User: What surface does the binder cover on this target, a DUF503 domain-containing protein from Chloroflexota?

Target: MVLGLLRIRLRFVAHSRKEKRALVKSVVERLRHRYNAAVSEAGDLDALDLTTIAIACLSSESAHADAQLQEIAGAVEGWRLDAEVIDIETELISV

Starting binder: SEEVIKLAAAILLENVIIEAAAEKLSIEELVEKYSEEEAEEKFEKIAEEIAEENGGDEKYDEILKEAKKLALKVFKKLKERLNQ

Co-folded model of the target and the binder:
């Protein structure tokens, strides 16, 4: 079994913490719905203009886990967000 | 189903791992932060919150029971890798 981890760092413009929360919630909920994956904000919690989103999945095969994480990362990069992807990191851990 | 159980287990693990990861941690540091007993307690609390948010549906109780077992199994294996 493989634990797949993906971290995506986004930069955006927000004029309030309420506006930031709405953007982050939108991204997280869209990923959860579309990919049936564990998704949470994992970093930059105190920043007004940054967020780090973490995605986790369990799979019986590393190729499936990797393909899913790459698809998610590609989708976020291709989305018409008012945000810029500034970092993407993946990790596959055999468990 | 097995896929739903895997997703629920991934959610439980992410809540424990991600909470610690906000502190600049590697997977090794995250696993060292919590004992197996502490992780199990956190998995229980998170599962209770999920069940409450979904109206206490008995169907969710069985899925979360199996998801907790899987999440704990994964956490134990991560611990074993660090102790080698």
């Amino acid at each position: 079994m493989v634990l797949g981890l993906l971290r995506i760092r986004l930069r955006f413009v927000a004029h309030s913490r309420k506006e930031k929360r709405a953007l982050v919630k939108s991204v997280v909920e869209r990923l959860r719905h579309r990919y049936n994956a564990a998704v949470s904000e994992a970093g930059d919690l105190d920043a007004l203009d940054l967020t780090t989103i973490a995605i986790a999945c369990l799979s019986s095969e590393s190729a499936h886990a990797d393909a899913q994480l790459q698809e998610i990362a590609g989708a976020v990069e291709g989305w018409r967000l008012d945000a810029e992807v500034i970092d993407i990191e993946t990790e596959l851990i055999s468990v | 189903s097995e896929e739903v159980i895997k997703l629920a287990a991934a959610i439980l693990l992410e809540n424990v791992i991600i909470e610690a990861a906000a502190e600049k941690l590697s997977i090794e540091e995250l696993v060292e932060k919590y004992s197996e007993e502490e992780a199990e307690e956190k998995f229980e609390k998170i599962a209770e919150e999920i069940a409450e948010e979904n109206g206490g549906d008995e169907k969710y109780d069985e899925i979360l029971k199996e998801a907790k077992k899987l999440a704990l199994k994964v956490f134990k294996k991560l611990k074993e890798r660090l102790n080698q």

Advisor: The helical, 84-residue minibinder lies across a largely nonpolar face of strands. Its first helix runs over target residues Asn36 to Ala42 and Ala56 to Leu58, while its fourth covers Leu58 and Val95. All structures and outcomes here are computed predictions, not assay measurements. Each mutant is compared with the template, the best design so far.

User: What does Lys6Trp/Ala22Val do to the binder?

Advisor: It is predicted to be strongly damaging. In the template, Lys6 rests against the target's Leu58, and Ala22 grazes its Ala42. The mutant has no reliable placement, so either larger side chain could be responsible.

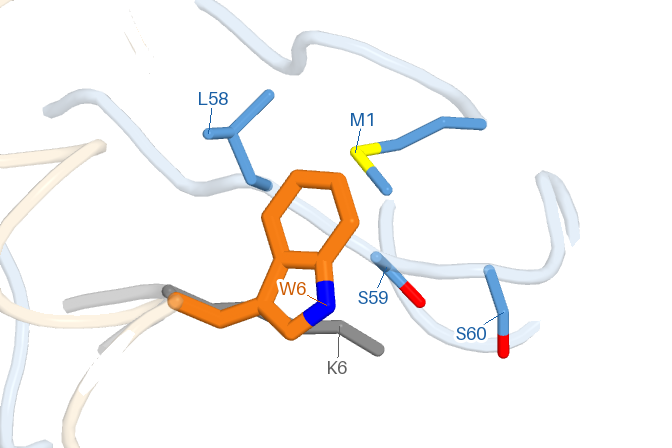
Lys6Trp overlaid on the template's pose near target Met1, Leu58, Ser59 and Ser60, with the old side chain gray, the new one orange and target residues blue. The close-ups each come from a single predicted structure, whose polar contacts are dashed; the text counts only contacts that most of the models share.

User: And Glu14Lys/Ala22Thr?

Advisor: This pair is predicted to be damaging. Glu14 lies on the target's Ala38, Val39 and Ala56, hydrogen bonding to Ser40 and the Val39 backbone. Lysine cannot accept hydrogen bonds, but the binding mode becomes uncertain, and threonine at the edge may contribute.

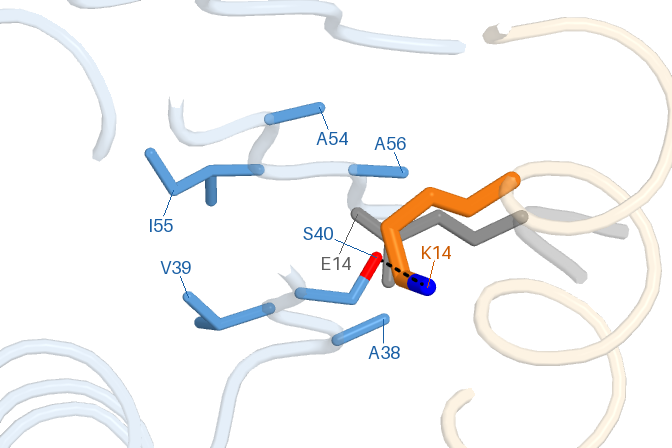
Glu14Lys beside target Ala38, Val39, Ser40 and Ala54 to Ala56.

User: How does Lys6Tyr/Ile11Met fare?

Advisor: It is predicted to be tolerated, with no real gain, so the template stays. Tyrosine keeps the contact with target Leu58 and also reaches Met1 and Ser59, while methionine replaces isoleucine against Ala38. Extra contact need not improve a design.

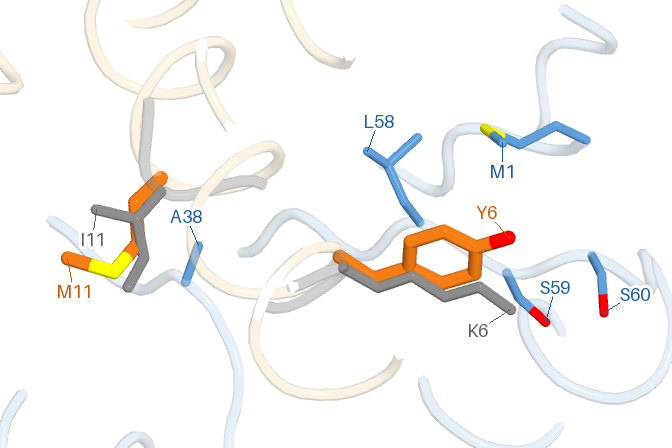
Lys6Tyr/Ile11Met with target Met1, Ala38, Leu58, Ser59 and Ser60.

User: What about Glu14Ala/Lys77Gly?

Advisor: The edits are predicted to be severely damaging, and no dependable pose emerges. Alanine removes Glu14's hydrogen bonding group. Glycine removes the side chain lying on target Val95 and may loosen the fourth helix.

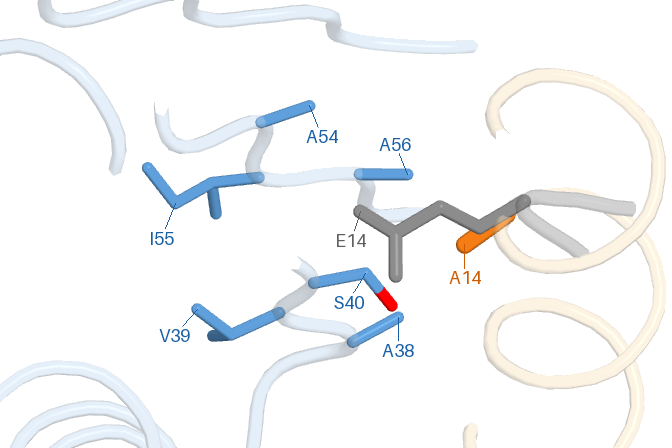
Glu14Ala superposed on the template's pose, by target Ala38 to Ser40 and Ala54 to Ala56.

User: Ala9Leu/Ala22Ile?

Advisor: That combination is predicted to be damaging. These alanines only brush the target, at Leu58 and Ala42 respectively. Larger groups might crowd the interface, but the mutant's position is too uncertain to tell.

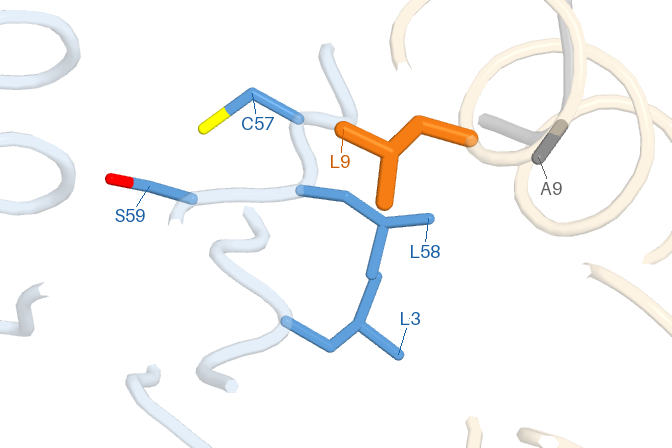
Ala9Leu laid over the template's pose, near target Leu3, Cys57, Leu58 and Ser59.

User: What happens with Leu7Ile/Leu78Val?

Advisor: Together they are predicted to be highly damaging, leaving no credible docking. The binder's Leu7 normally covers target Asn36 and Ala37, and Leu78 meets Val95. Both replacements branch next to the backbone, which changes their reach and generally suits helices less well.

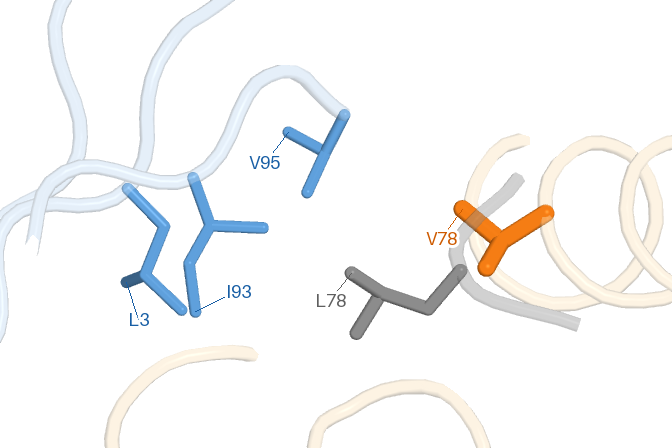
Leu78Val with target Leu3, Ile93 and Val95.

User: And Ala22Val/Leu78Val?

Advisor: This too is predicted to be strongly damaging, without a settled pose. Valine may fall short of target Val95 or crowd Ala42. Both edits appear in earlier setbacks, but neither appears alone.

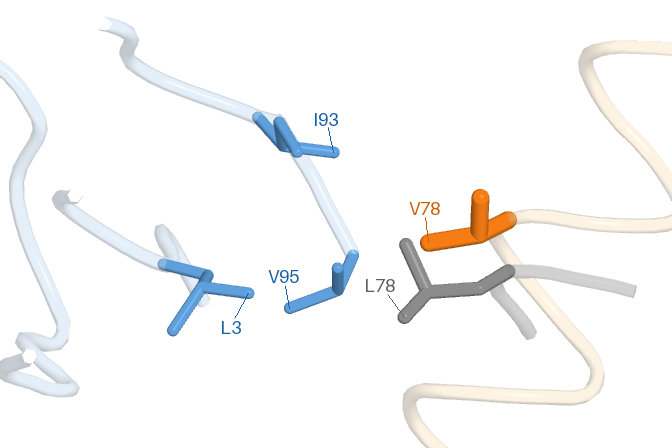
Leu78Val facing target Leu3, Ile93 and Val95.

User: What comes of Ala10Pro/Glu14Lys?

Advisor: The mutant is predicted to be severely damaging and cannot be placed reliably. Ala10 sits against target Cys57, and proline there probably distorts the first helix, while lysine again replaces Glu14's hydrogen bond acceptors.

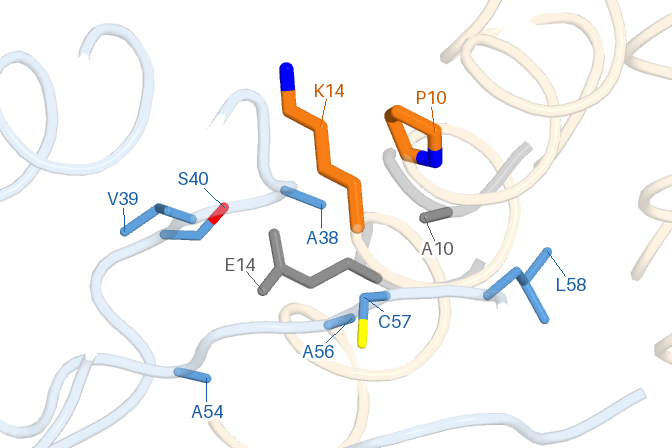
Ala10Pro/Glu14Lys overlaid on the template's pose, around target Ala38 to Ser40, Ala54 and Ala56 to Leu58.

User: How about Lys6Gln/Ala21Val?

Advisor: It is predicted to be advantageous and becomes the template. Glutamine stays on target Leu58 without lysine's charge. Valine packs against target Arg7, which alanine only skimmed. Elsewhere, the binder's Glu3 gains a backbone hydrogen bond with Asn36, and Glu14 reaches Ala54. The first helix may sit more snugly, though the credit cannot be divided between the edits.

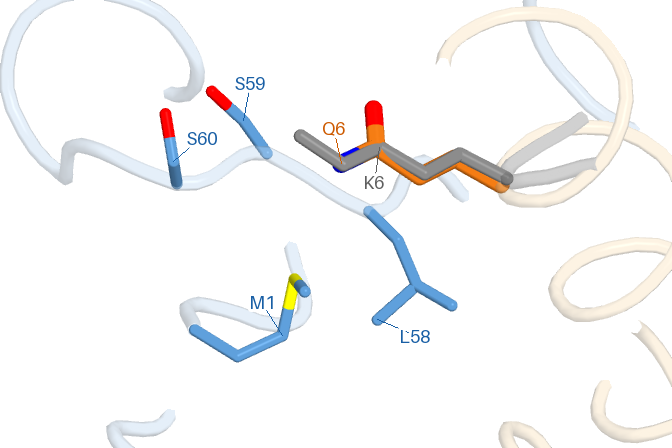
Lys6Gln beside target Met1, Leu58, Ser59 and Ser60.

User: From that template, Ile18Thr/Lys77Ile?

Advisor: These are predicted to be strongly damaging. Threonine retains Ile18's contact with target Ala42 and adds a hydrogen bond to Ser40, while isoleucine stays on Val95. The binder's Leu70 gains target Met1, but the recent Asn36 bond and Ala54 contact disappear. The new hydrogen bond apparently cannot offset the other changes.

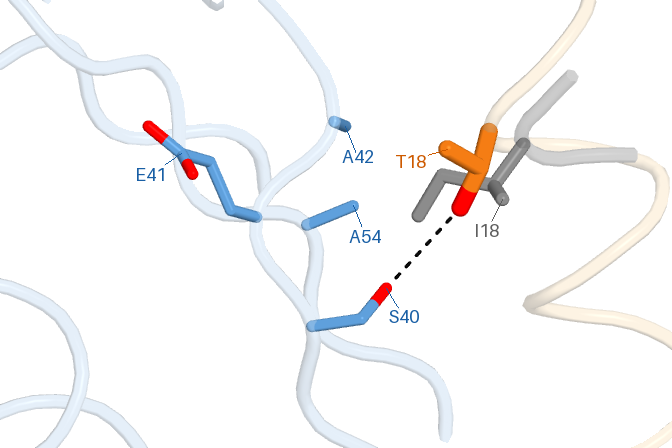
Ile18Thr near target Ser40, Glu41, Ala42 and Ala54.

User: Ala10Ile/Ala22Leu?

Advisor: That pair is predicted to be very damaging, with no trustworthy pose. The template's alanines pack against target Cys57 and Ala42, so there may be little room for bulk.

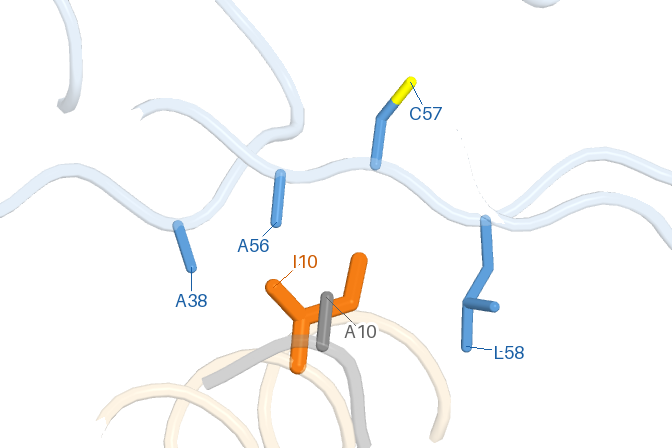
Ala10Ile among target Ala38, Ala56, Cys57 and Leu58.

User: What does Leu7Pro/Ile18Ser do?

Advisor: It is predicted to be severely damaging, and the docking becomes uncertain. Proline removes the leucine covering target Asn36 and Ala37 and may kink the helix. Serine offers much less nonpolar surface to Ala42.

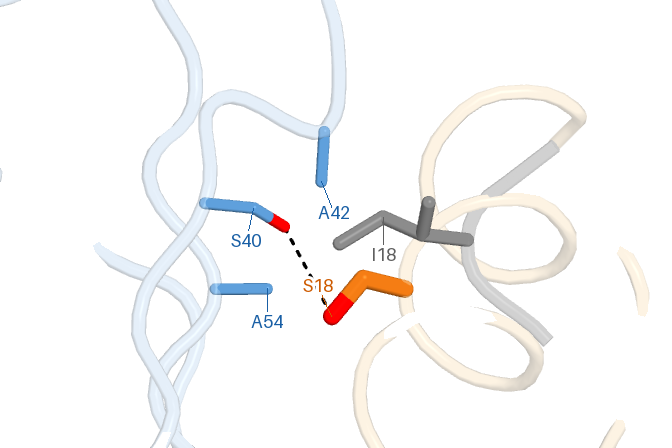
Ile18Ser by target Ser40, Ala42 and Ala54.

User: And Ile11Lys/Glu14Met?

Advisor: This mutant is predicted to be strongly advantageous, and both edits enter the template. Glutamate lay on target Ala38, Ala54 and Ala56 and hydrogen bonded to Ser40. Methionine gives up that bond and spreads over Ala38, Val39, Ser40, Ala54 and Ile55. A flexible, nonpolar chain plausibly suits this patch, avoiding the cost of burying a charge. Lys11 only grazes Ala38, and the binder's Ala10 and Ile27 lose Cys57 and Ile93 respectively. Methionine is the likelier cause, but it is not isolated.

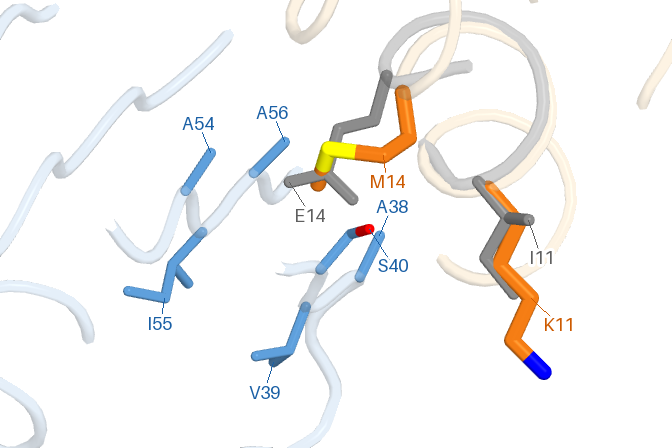
Ile11Lys/Glu14Met with target Ala38 to Ser40 and Ala54 to Ala56.

User: What about Ile18Val/Arg81Lys?

Advisor: The pair is predicted to be tolerated, about level with the template, which stays. Valine keeps target Ala42 but loses Ser40, and the binder's Met14 picks up Ala56. Like arginine, lysine lies on target Ile93 and hydrogen bonds to the Ser94 backbone.

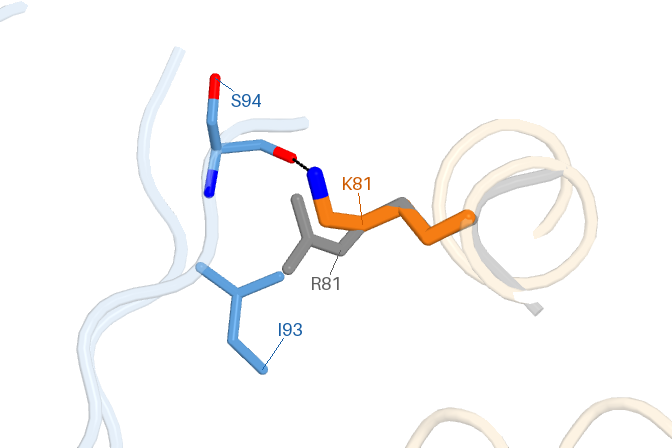
Arg81Lys beside target Ile93 and Ser94.

User: Leu7Gly/Glu58Pro?

Advisor: These edits are predicted to be highly damaging. Glycine leaves target Ala37 and scarcely reaches Asn36. The binder's position 58 has no lasting target contact before or after, though proline could disturb its helix. The first helix also shifts its contacts: Met14 trades Val39 and Ser40 for Ala56, Val21 replaces Ile17 on Leu5, and Ala10 regains Cys57.

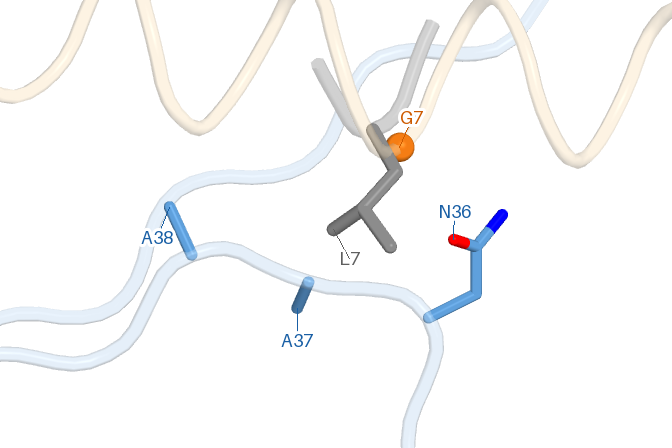
Leu7Gly near target Asn36, Ala37 and Ala38.

User: How does Ile27Val/Arg81Lys do?

Advisor: It is predicted to be damaging. Position 27, on the second helix, switches from target Leu5 to Ile93, and the first helix's contacts shift as in the previous mutant. Lys81 preserves arginine's contacts and is tolerated alongside Ile18Val, so suspicion falls on the shorter Val27.

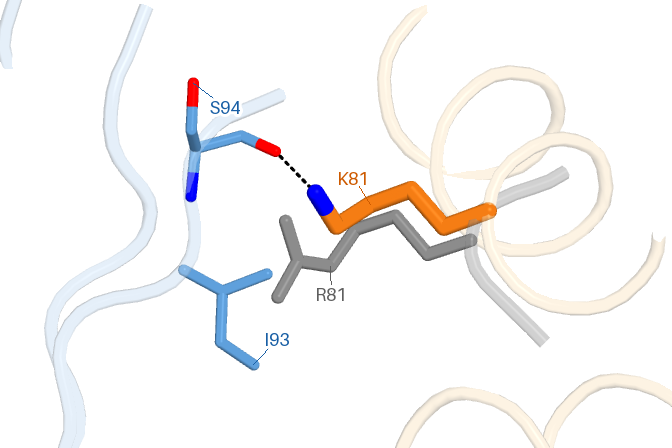
Arg81Lys against target Ile93 and Ser94.

User: And Leu7Gly/Lys65Glu?

Advisor: This is predicted to be strongly damaging. Neither residue at binder position 65 holds a target contact. Glycine again only brushes target Asn36, and the same contact shifts follow. Similar results with different partner edits suggest that losing Leu7 is the main cause.

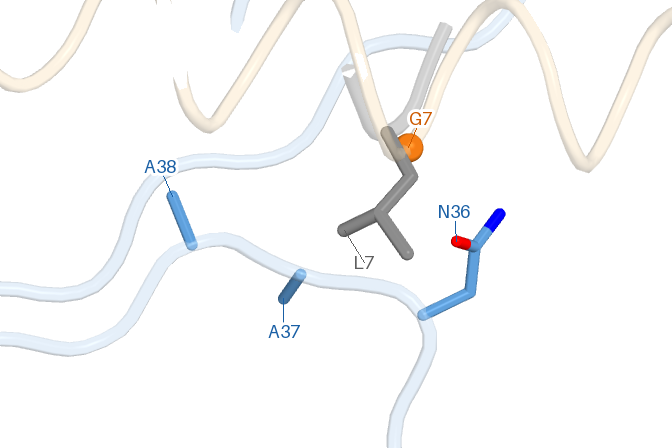
Leu7Gly alongside target Asn36, Ala37 and Ala38.

User: Which design is best overall?

Advisor: The one carrying Lys6Gln/Ile11Lys/Glu14Met/Ala21Val, predicted to be far better than the start, with a confidently modelled interface.

Final binder: SEEVIQLAAAKLLMNVIIEAVAEKLSIEELVEKYSEEEAEEKFEKIAEEIAEENGGDEKYDEILKEAKKLALKVFKKLKERLNQ

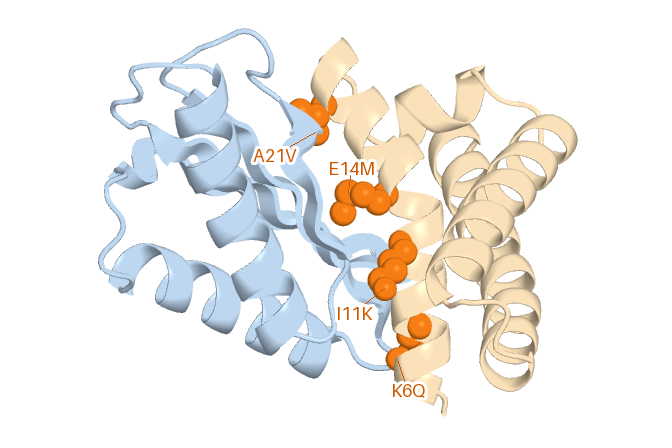
The final complex, with the target pale blue, the binder pale orange and side chains that differ from the start as orange spheres.

User: What does this target want from a binder?

Advisor: The predictions favor nonpolar side chains along the first helix: Leu7 over the target's Asn36 and Ala37, Met14 across the strands around Ala38 and Ala54, isoleucine or valine at 18 and Val21 by Ala42, and Ile17 on Leu5. Ile27 also covers Leu5. Binder position 6 accommodates lysine, glutamine or tyrosine against Leu58.

On the fourth helix, Leu70, Val74, Lys77 and Leu78 cover the patch formed by target Leu3, Leu58, Ile93 and Val95. Position 81 suits a long hydrogen bond donor, arginine or lysine, for the Ser94 backbone.

Because edits come in pairs, the warnings are tentative. The predictions disfavor proline or glycine in the contacting helices, larger residues at binder positions 9, 10 and 22, lysine or alanine at 14, small polar residues at 18, and shortening Leu7, Ile27 or Leu78.